User: The target is glyoxalase from Weissella: MNNDVEVMLYVTDVDREAKFWQSVGFVERDRQDMGTTEMVQMAPSEDGAFAFNIFDLTFIKENSPEVADNVPSVMLHSDDIETLYEKMQSLGIETGELVEMGLQKVFNFANPDGLYFGVSGI

The starting minibinder is: MKFDIKENYVEFEAAGETVSVLKQKKGFFVERVPLSSEEGELAFYQSPSQASRHMSKEMAEVVEEALEVLEELEKEQ

A model of the two together, with the target as the first chain:
């Protein structure tokens, strides 16, 4: 194994989801034709180890129904969590409260489908 | 279970760990710090069902109890 990690997101609108992640600083690394839909790969940077592979949920229900209800447990990290929090609020993204938990701060936020992601940082 | 109630989360000891649970509108954070260590792990889960896949049945039950305590505290505000 190498260090590359890809996490599957199953969403109702692939282009909307990709634009959502782009708005918070992710970049598109790849886009693949799946026939009636596309897969889009979004990552925090062009060349880091982590990416989301964004698939159409209907396509997954038709072709891989056994995983269609799977939702990833994701913790993102920010070196300036207060600035990220303020940016997400200014974009109108649904967030929880930015609160302290031990030596870190945490909040969560929702994607366009109402799926939540955790953020921790300084 | 005996919960130590903090401003934004509850804390308890179980299975050789100090465990903290912080609830938000949707989903929750769980921090687990072994009593033998100064470092722990912080995770975020969508639901108790998702969390139960990452811990023992016994720990999952206590985490659900912690979430119920936090929910009751919200109603008092």
């Amino acid at each position: 194994m190498n260090n590359d990690v890809e996490v599957m997101l199953y969403v109702t609108d692939v282009d909307r989801e990709a634009k959502f992640w782009q708005s918070v600083g992710f970049v598109e690394r790849d886009r693949q034709d799946m026939g009636t839909t596309e897969m889009v790969q979004m990552a925090p940077s062009e060349d880091g180890a982590f990416a989301f592979n964004i698939f159409d949920l209907t396509f997954i229900k038709e072709n891989s129904p056994e995983v269609a209800d799977n939702v990833p447990s994701v913790m993102l990290h920010s070196d300036d969590i207060e600035t990220l929090y303020e940016k997400m609020q200014s974009l109108g993204i649904e967030t929880g409260e930015l609160v302290e938990m031990g030596l870190q701060k945490v909040f969560n936020f929702a994607n366009p489908d109402g799926l939540y992601f955790g953020v921790s940082g300084i | 279970m005996k919960f130590d109630i903090k401003e934004n989360y509850v804390e308890f000891e179980a299975a050789g760990e100090t465990v903290s649970v912080l609830k938000q509108k949707k989903g929750f954070f769980v921090e687990r710090v072994p009593l033998s260590s100064e470092e722990g792990e912080l995770a975020f889960y969508q639901s108790p069902s998702q969390a139960s896949r990452h811990m023992s049945k016994e720990m999952a039950e206590v985490v659900e109890e912690a979430l119920e305590v936090l929910e009751e505290l919200e109603k008092e505000q």

All structures and binding effects here are computed, not measured.

The first variant has valine in place of the binder's Tyr9 and leucine in place of Phe44. Tyr9 only grazes the target, while strand residue Phe44 lies against target Asn108 and Tyr116 through Gly118. Does this help or hurt?

Advisor: It is predicted to hurt, and no reliable binding pose emerges. Leucine may cover that patch less well than a flat ring, though either mutation could be responsible.

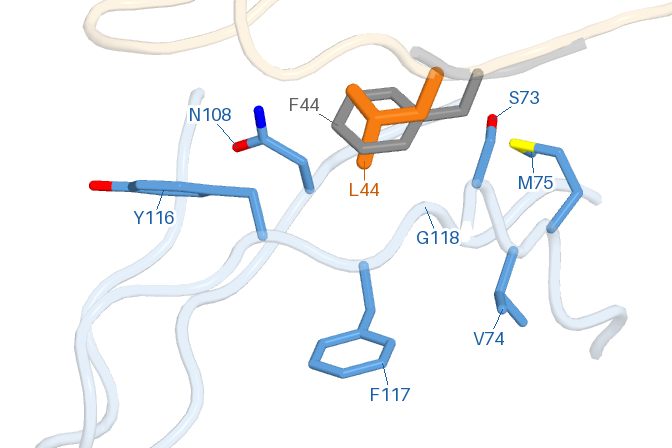
Leucine in place of Phe44 near target Asn108, Tyr116 and Phe117, with the old side chain gray, the new one orange and target residues blue. Throughout, dashed lines are the polar contacts of just the one model drawn; the discussion ignores those that don't recur across predictions.

User: Next come isoleucine in place of Leu22, which sits on a strand against target Val99, Met101 and Val106, and leucine in place of Ala43, which skims target Met75. Is this a stronger or weaker candidate?

Advisor: Weaker, the predictions suggest, with the binder's placement uncertain. Isoleucine's earlier branching might fit that hydrophobic patch poorly, or position 43 may lack room.

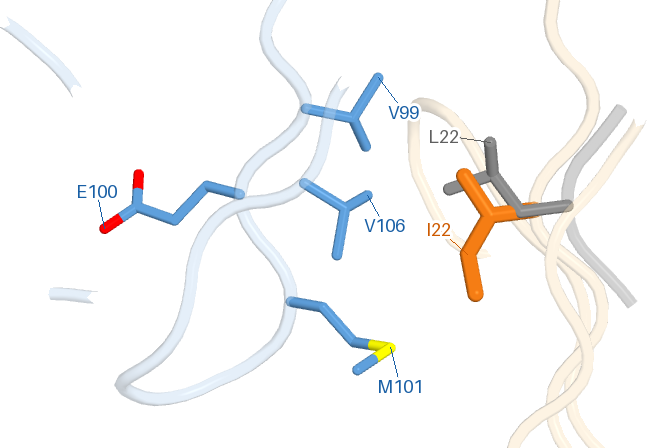
Isoleucine in place of Leu22, with target Val99, Met101 and Val106.

User: Take leucine in place of Tyr9, valine in place of Leu42 and asparagine in place of Gln50. Strand residue Leu42 touches target Met75 and Met101, and helix residue Gln50 hydrogen-bonds to the backbone of target Val71 and Pro72. What is the impact?

Advisor: Negative, as modelled, with no convincing pose. The shorter side chains at 42 and 50 may fall short of their partners.

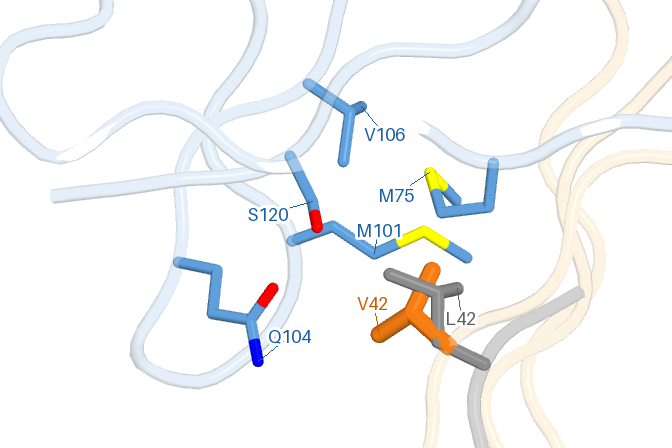
Valine in place of Leu42, with target Met75, Met101 and Val106.

User: Now glycine in place of Lys26, tyrosine in place of Phe44 and isoleucine in place of Gln46. Loop residues Lys26 and Gln46 both touch target Tyr116, and Gln46 also meets target Val71 and Leu115. Does the binder hold on any differently?

Advisor: Yes, it is predicted to hold on far better, and this becomes the reference. Tyr44 keeps the ring's packing, adds target Met75 and hydrogen-bonds to target Asn108. Ile46 rests on target Val71, Ser73 and Leu115, with a backbone hydrogen bond to Ser73. Gly26 makes little contact, but binder Lys25 takes over the backbone bond to Asn108 and the packing on Tyr116. A polar-tipped ring and a more hydrophobic loop plausibly suit this mixed surface, though no single mutation can be credited.

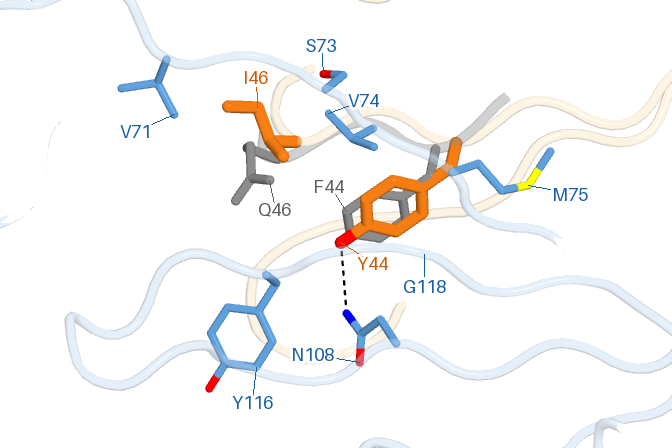
Tyrosine in place of Phe44 and isoleucine in place of Gln46, with target Val71, Ser73, Met75 and Asn108.

User: Is binding worse or better with tyrosine in place of Leu22 and asparagine in place of Glu31? Leu22 now touches target Val99 and Met101, and strand residue Glu31 brushes target Met101 and Gly102.

Advisor: Far worse, by prediction. Tyr22 adds target Val106 and a hydrogen bond to the backbone of target Glu97, Asn31 stays peripheral, and binder Ile46 loses target Leu115. The contacts don't readily explain so large a drop.

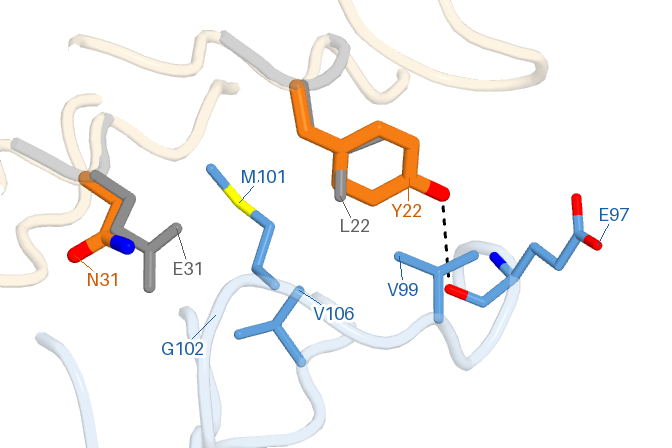
Tyrosine in place of Leu22 and asparagine in place of Glu31, with target Glu97, Val99 and Met101.

User: Consider serine in place of Asn8, a loop residue hydrogen-bonded to target Glu97, and lysine in place of Tyr44, with its broad packing and bond to target Asn108. Are they worth keeping?

Advisor: No, predicted binding declines sharply. Ser8 loses the Glu97 bond. Lys44 hydrogen-bonds to target Ser73 but gives up Met75, Asn108 and Tyr116, while binder Ile46 slips off target Val71. A flexible, charged chain is probably a poor substitute for the ring.

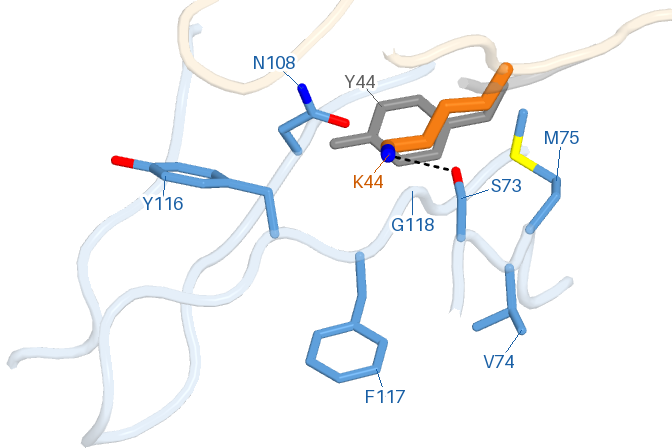
Lysine in place of Tyr44, with target Ser73, Met75, Asn108 and Tyr116.

User: What about isoleucine in place of Leu22, tyrosine in place of Lys25 and histidine in place of Gly27? Leu22 touches target Val99 and Met101, Lys25 forms a salt bridge with target Glu94, and Gly27 grazes target Asn108. Help or hurt?

Advisor: They hurt badly in the model. Ile22 keeps the same partners, and Tyr25 and His27 both touch target Tyr116, but the salt bridge disappears and binder Tyr44 loses Tyr116. The lost charge pair and crowding by the new rings may both matter.

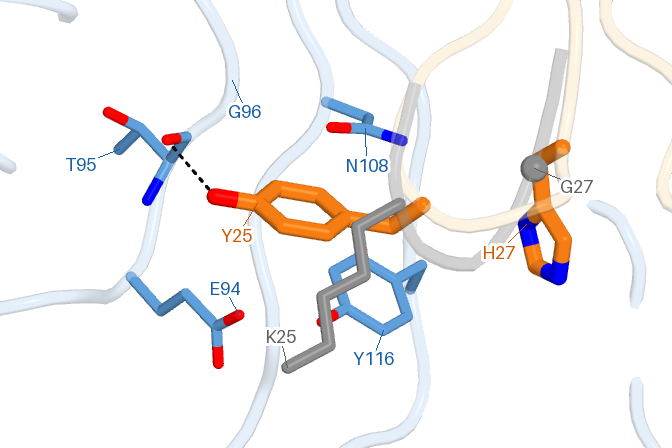
Tyrosine in place of Lys25 and histidine in place of Gly27, with target Glu94, Asn108 and Tyr116.

User: Would glutamate in place of Asp4 and phenylalanine in place of Tyr45 make a stronger or weaker candidate? Loop residue Asp4 has no lasting target contact, and strand residue Tyr45 just brushes target Ser73.

Advisor: Stronger, the modelling suggests, so both carry into the new reference. Neither gains a contact, although binder Gln50 adds a hydrogen bond to the Ser73 backbone. The benefit may be indirect.

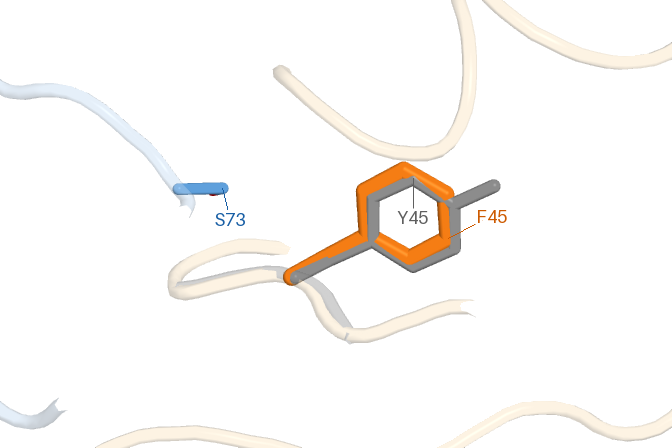
Phenylalanine in place of Tyr45, beside target Ser73.

User: Try asparagine in place of Leu42, phenylalanine in place of Tyr44 and isoleucine in place of Gln50. These currently touch target Met75, bond to target Asn108, and bond to target Val71 and Ser73, respectively. How would you describe the impact?

Advisor: Strongly negative, the predictions say, and no dependable pose remains. Two hydrogen-bonding side chains are gone and a polar one replaces a hydrophobic contact, any of which could contribute.

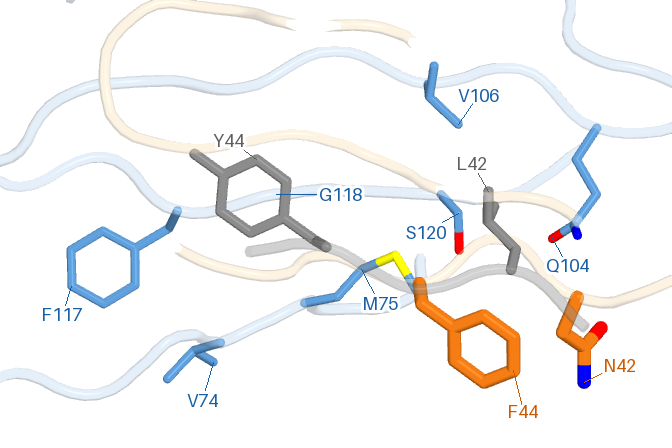
Phenylalanine in place of Tyr44 and asparagine in place of Leu42, laid onto the earlier design's pose, with target Met75, Val106 and Phe117.

User: Suppose we put glycine in place of Ser20 and serine in place of Phe29, both on strands. Ser20 skims target Met101, while Phe29 nestles among target Met75, Met101, Val106, Phe107, Asn108 and Gly118. Does the hold change?

Advisor: Yes, it is expected to lose much of its hold, with no settled pose. Serine probably leaves that largely hydrophobic site unfilled, and glycine may loosen its strand.

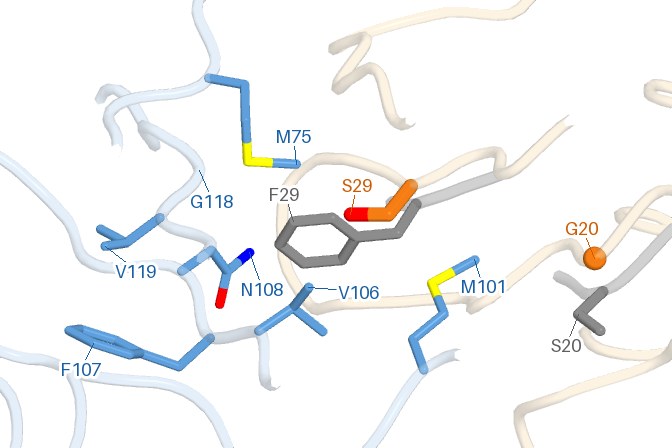
Serine in place of Phe29 and glycine in place of Ser20, with target Met75, Met101 and Val106.

User: Is binding worse or better with lysine in place of Gly26 and phenylalanine in place of Glu31? Gly26 lightly touches target Asn108 and Tyr116, and Glu31 target Met101 and Gly102.

Advisor: Much worse, as computed, and the pose is unresolved. The starting design had a pose with Lys26, so either the altered loop now favors glycine or Phe31 is disruptive.

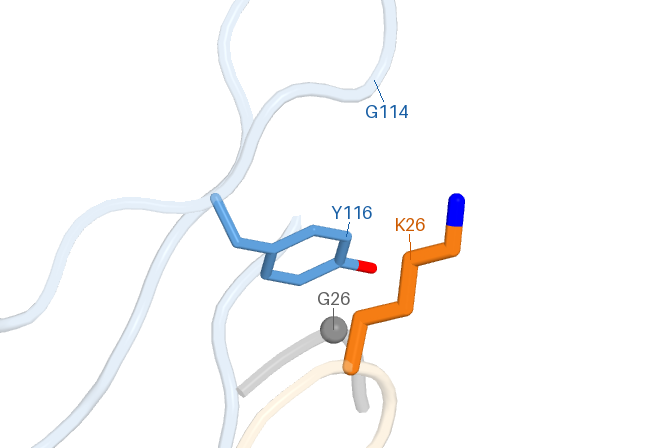
Lysine in place of Gly26, with target Gly114 and Tyr116.

User: Here are valine in place of Phe29, asparagine in place of Leu42 and tyrosine in place of Gln50. The first two share target Met75, and Gln50 bonds to target Val71 and Ser73. Worth adopting?

Advisor: No, modelled binding falls steeply, without a credible pose. Valine is hydrophobic but perhaps too small for the ring's site, although the other mutations cloud that reading.

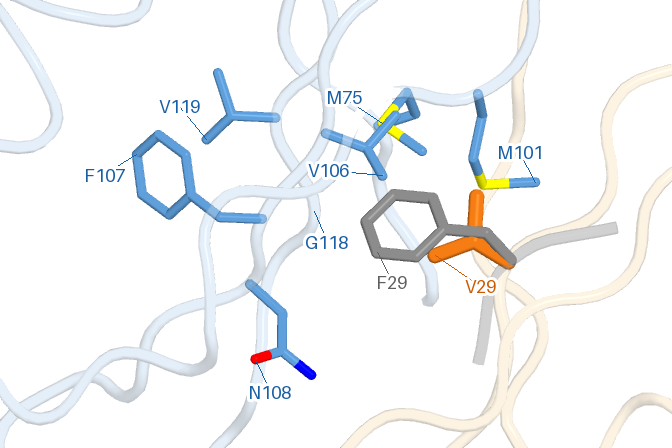
Valine in place of Phe29, with target Met75, Val106 and Phe107.

User: Do glutamine in place of Gly27 and tryptophan in place of Ala43 help or hurt? These small strand residues only graze target Asn108 and Met75, respectively.

Advisor: They are predicted to hurt greatly, leaving no clear pose. Light contact need not mean spare room, and the added bulk may disturb the interface or the binder's fold.

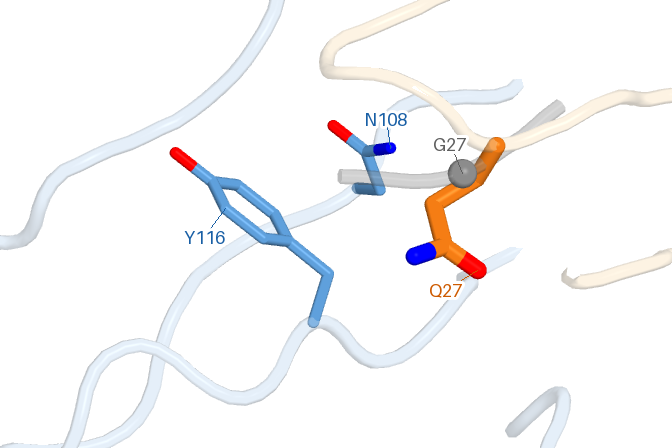
Glutamine in place of Gly27, with target Asn108 and Tyr116.

User: Stronger or weaker with valine in place of Gly26, by target Tyr116, and glutamine in place of Glu31, by target Met101?

Advisor: Far weaker, by prediction, with no trustworthy pose. The loop may need a backbone shape that glycine adopts easily, but since Glu31 also changes, the cause stays open.

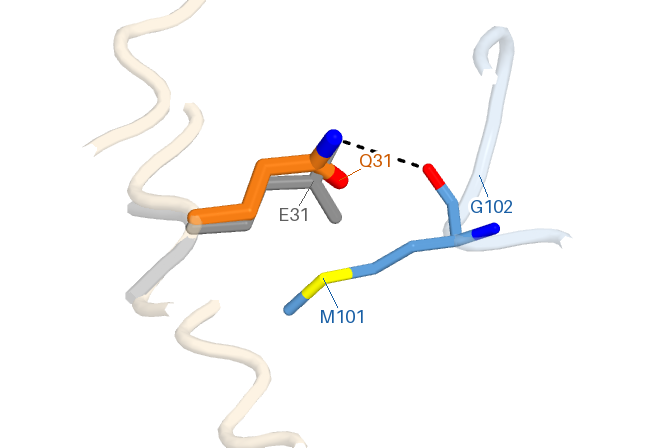
Glutamine in place of Glu31, with target Met101 and Gly102.

User: What is the impact of lysine in place of Leu22, leucine in place of Lys25 and serine in place of Gln50? The originals meet target Val99 and Met101, target Glu94, and target Val71 and Ser73, respectively.

Advisor: Very negative in the model, which cannot place the binder reliably. Likely costs include a charge on a hydrophobic patch, a lost salt bridge and a shorter reach from position 50.

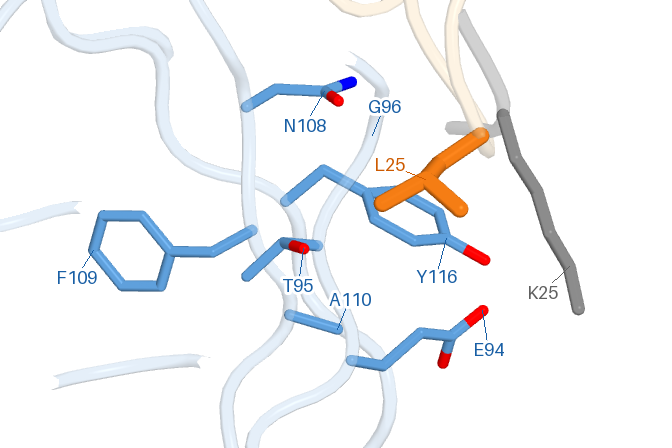
Leucine in place of Lys25, with target Glu94, Asn108 and Tyr116.

User: With isoleucine in place of Leu42, which touches target Met75, and lysine in place of Arg53, a helix residue without steady target contact, does the binder hold on differently?

Advisor: Yes, it is predicted to hold on better, and this becomes the reference. Ile42 keeps Met75 and adds target Met101, Gln104 and Val106, while Lys53 stays clear. Isoleucine suits strands and seems to fit this patch more fully, though its effect isn't isolated.

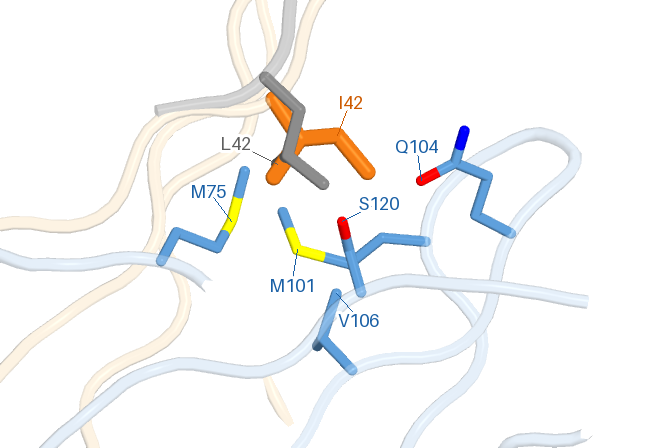
Isoleucine in place of Leu42, with target Met75, Met101, Gln104 and Val106.

User: Which design is best overall?

Advisor: That one, carrying Glu4, Gly26, Ile42, Tyr44, Phe45, Ile46 and Lys53. It is predicted to bind far better than the start, with a confidently modelled interface.

Its sequence is: MKFEIKENYVEFEAAGETVSVLKQKGGFFVERVPLSSEEGEIAYFISPSQASKHMSKEMAEVVEEALEVLEELEKEQ

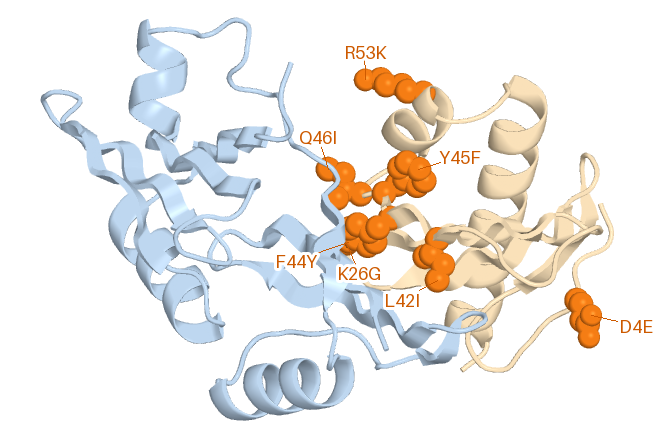
The final complex, with the target pale blue, the binder pale orange and side chains that differ from the start as orange spheres.

User: What does this target want from a binder?

Advisor: The predictions favor hydrophobic cover of the target's strands around Met75, Val99, Met101 and Val106, supplied by binder Leu22, Phe29 and Ile42. They also favor a hydrogen-bonding ring, Tyr44, against target Asn108 and Tyr116, and a hydrophobic Ile46 beside target Val71 and Leu115.

Around these, binder Lys25 pairs its charge with target Glu94, Gln24 bonds to the backbone of target Glu97 and Asn108, and Gln50 bonds to target Val71 and Ser73.

The predictions argue against shrinking Phe29, putting charge at 22 or 44, replacing Lys25 or Gln50, and enlarging Gly26, Gly27 or Ala43. Every variant combines mutations, so each preference remains an inference.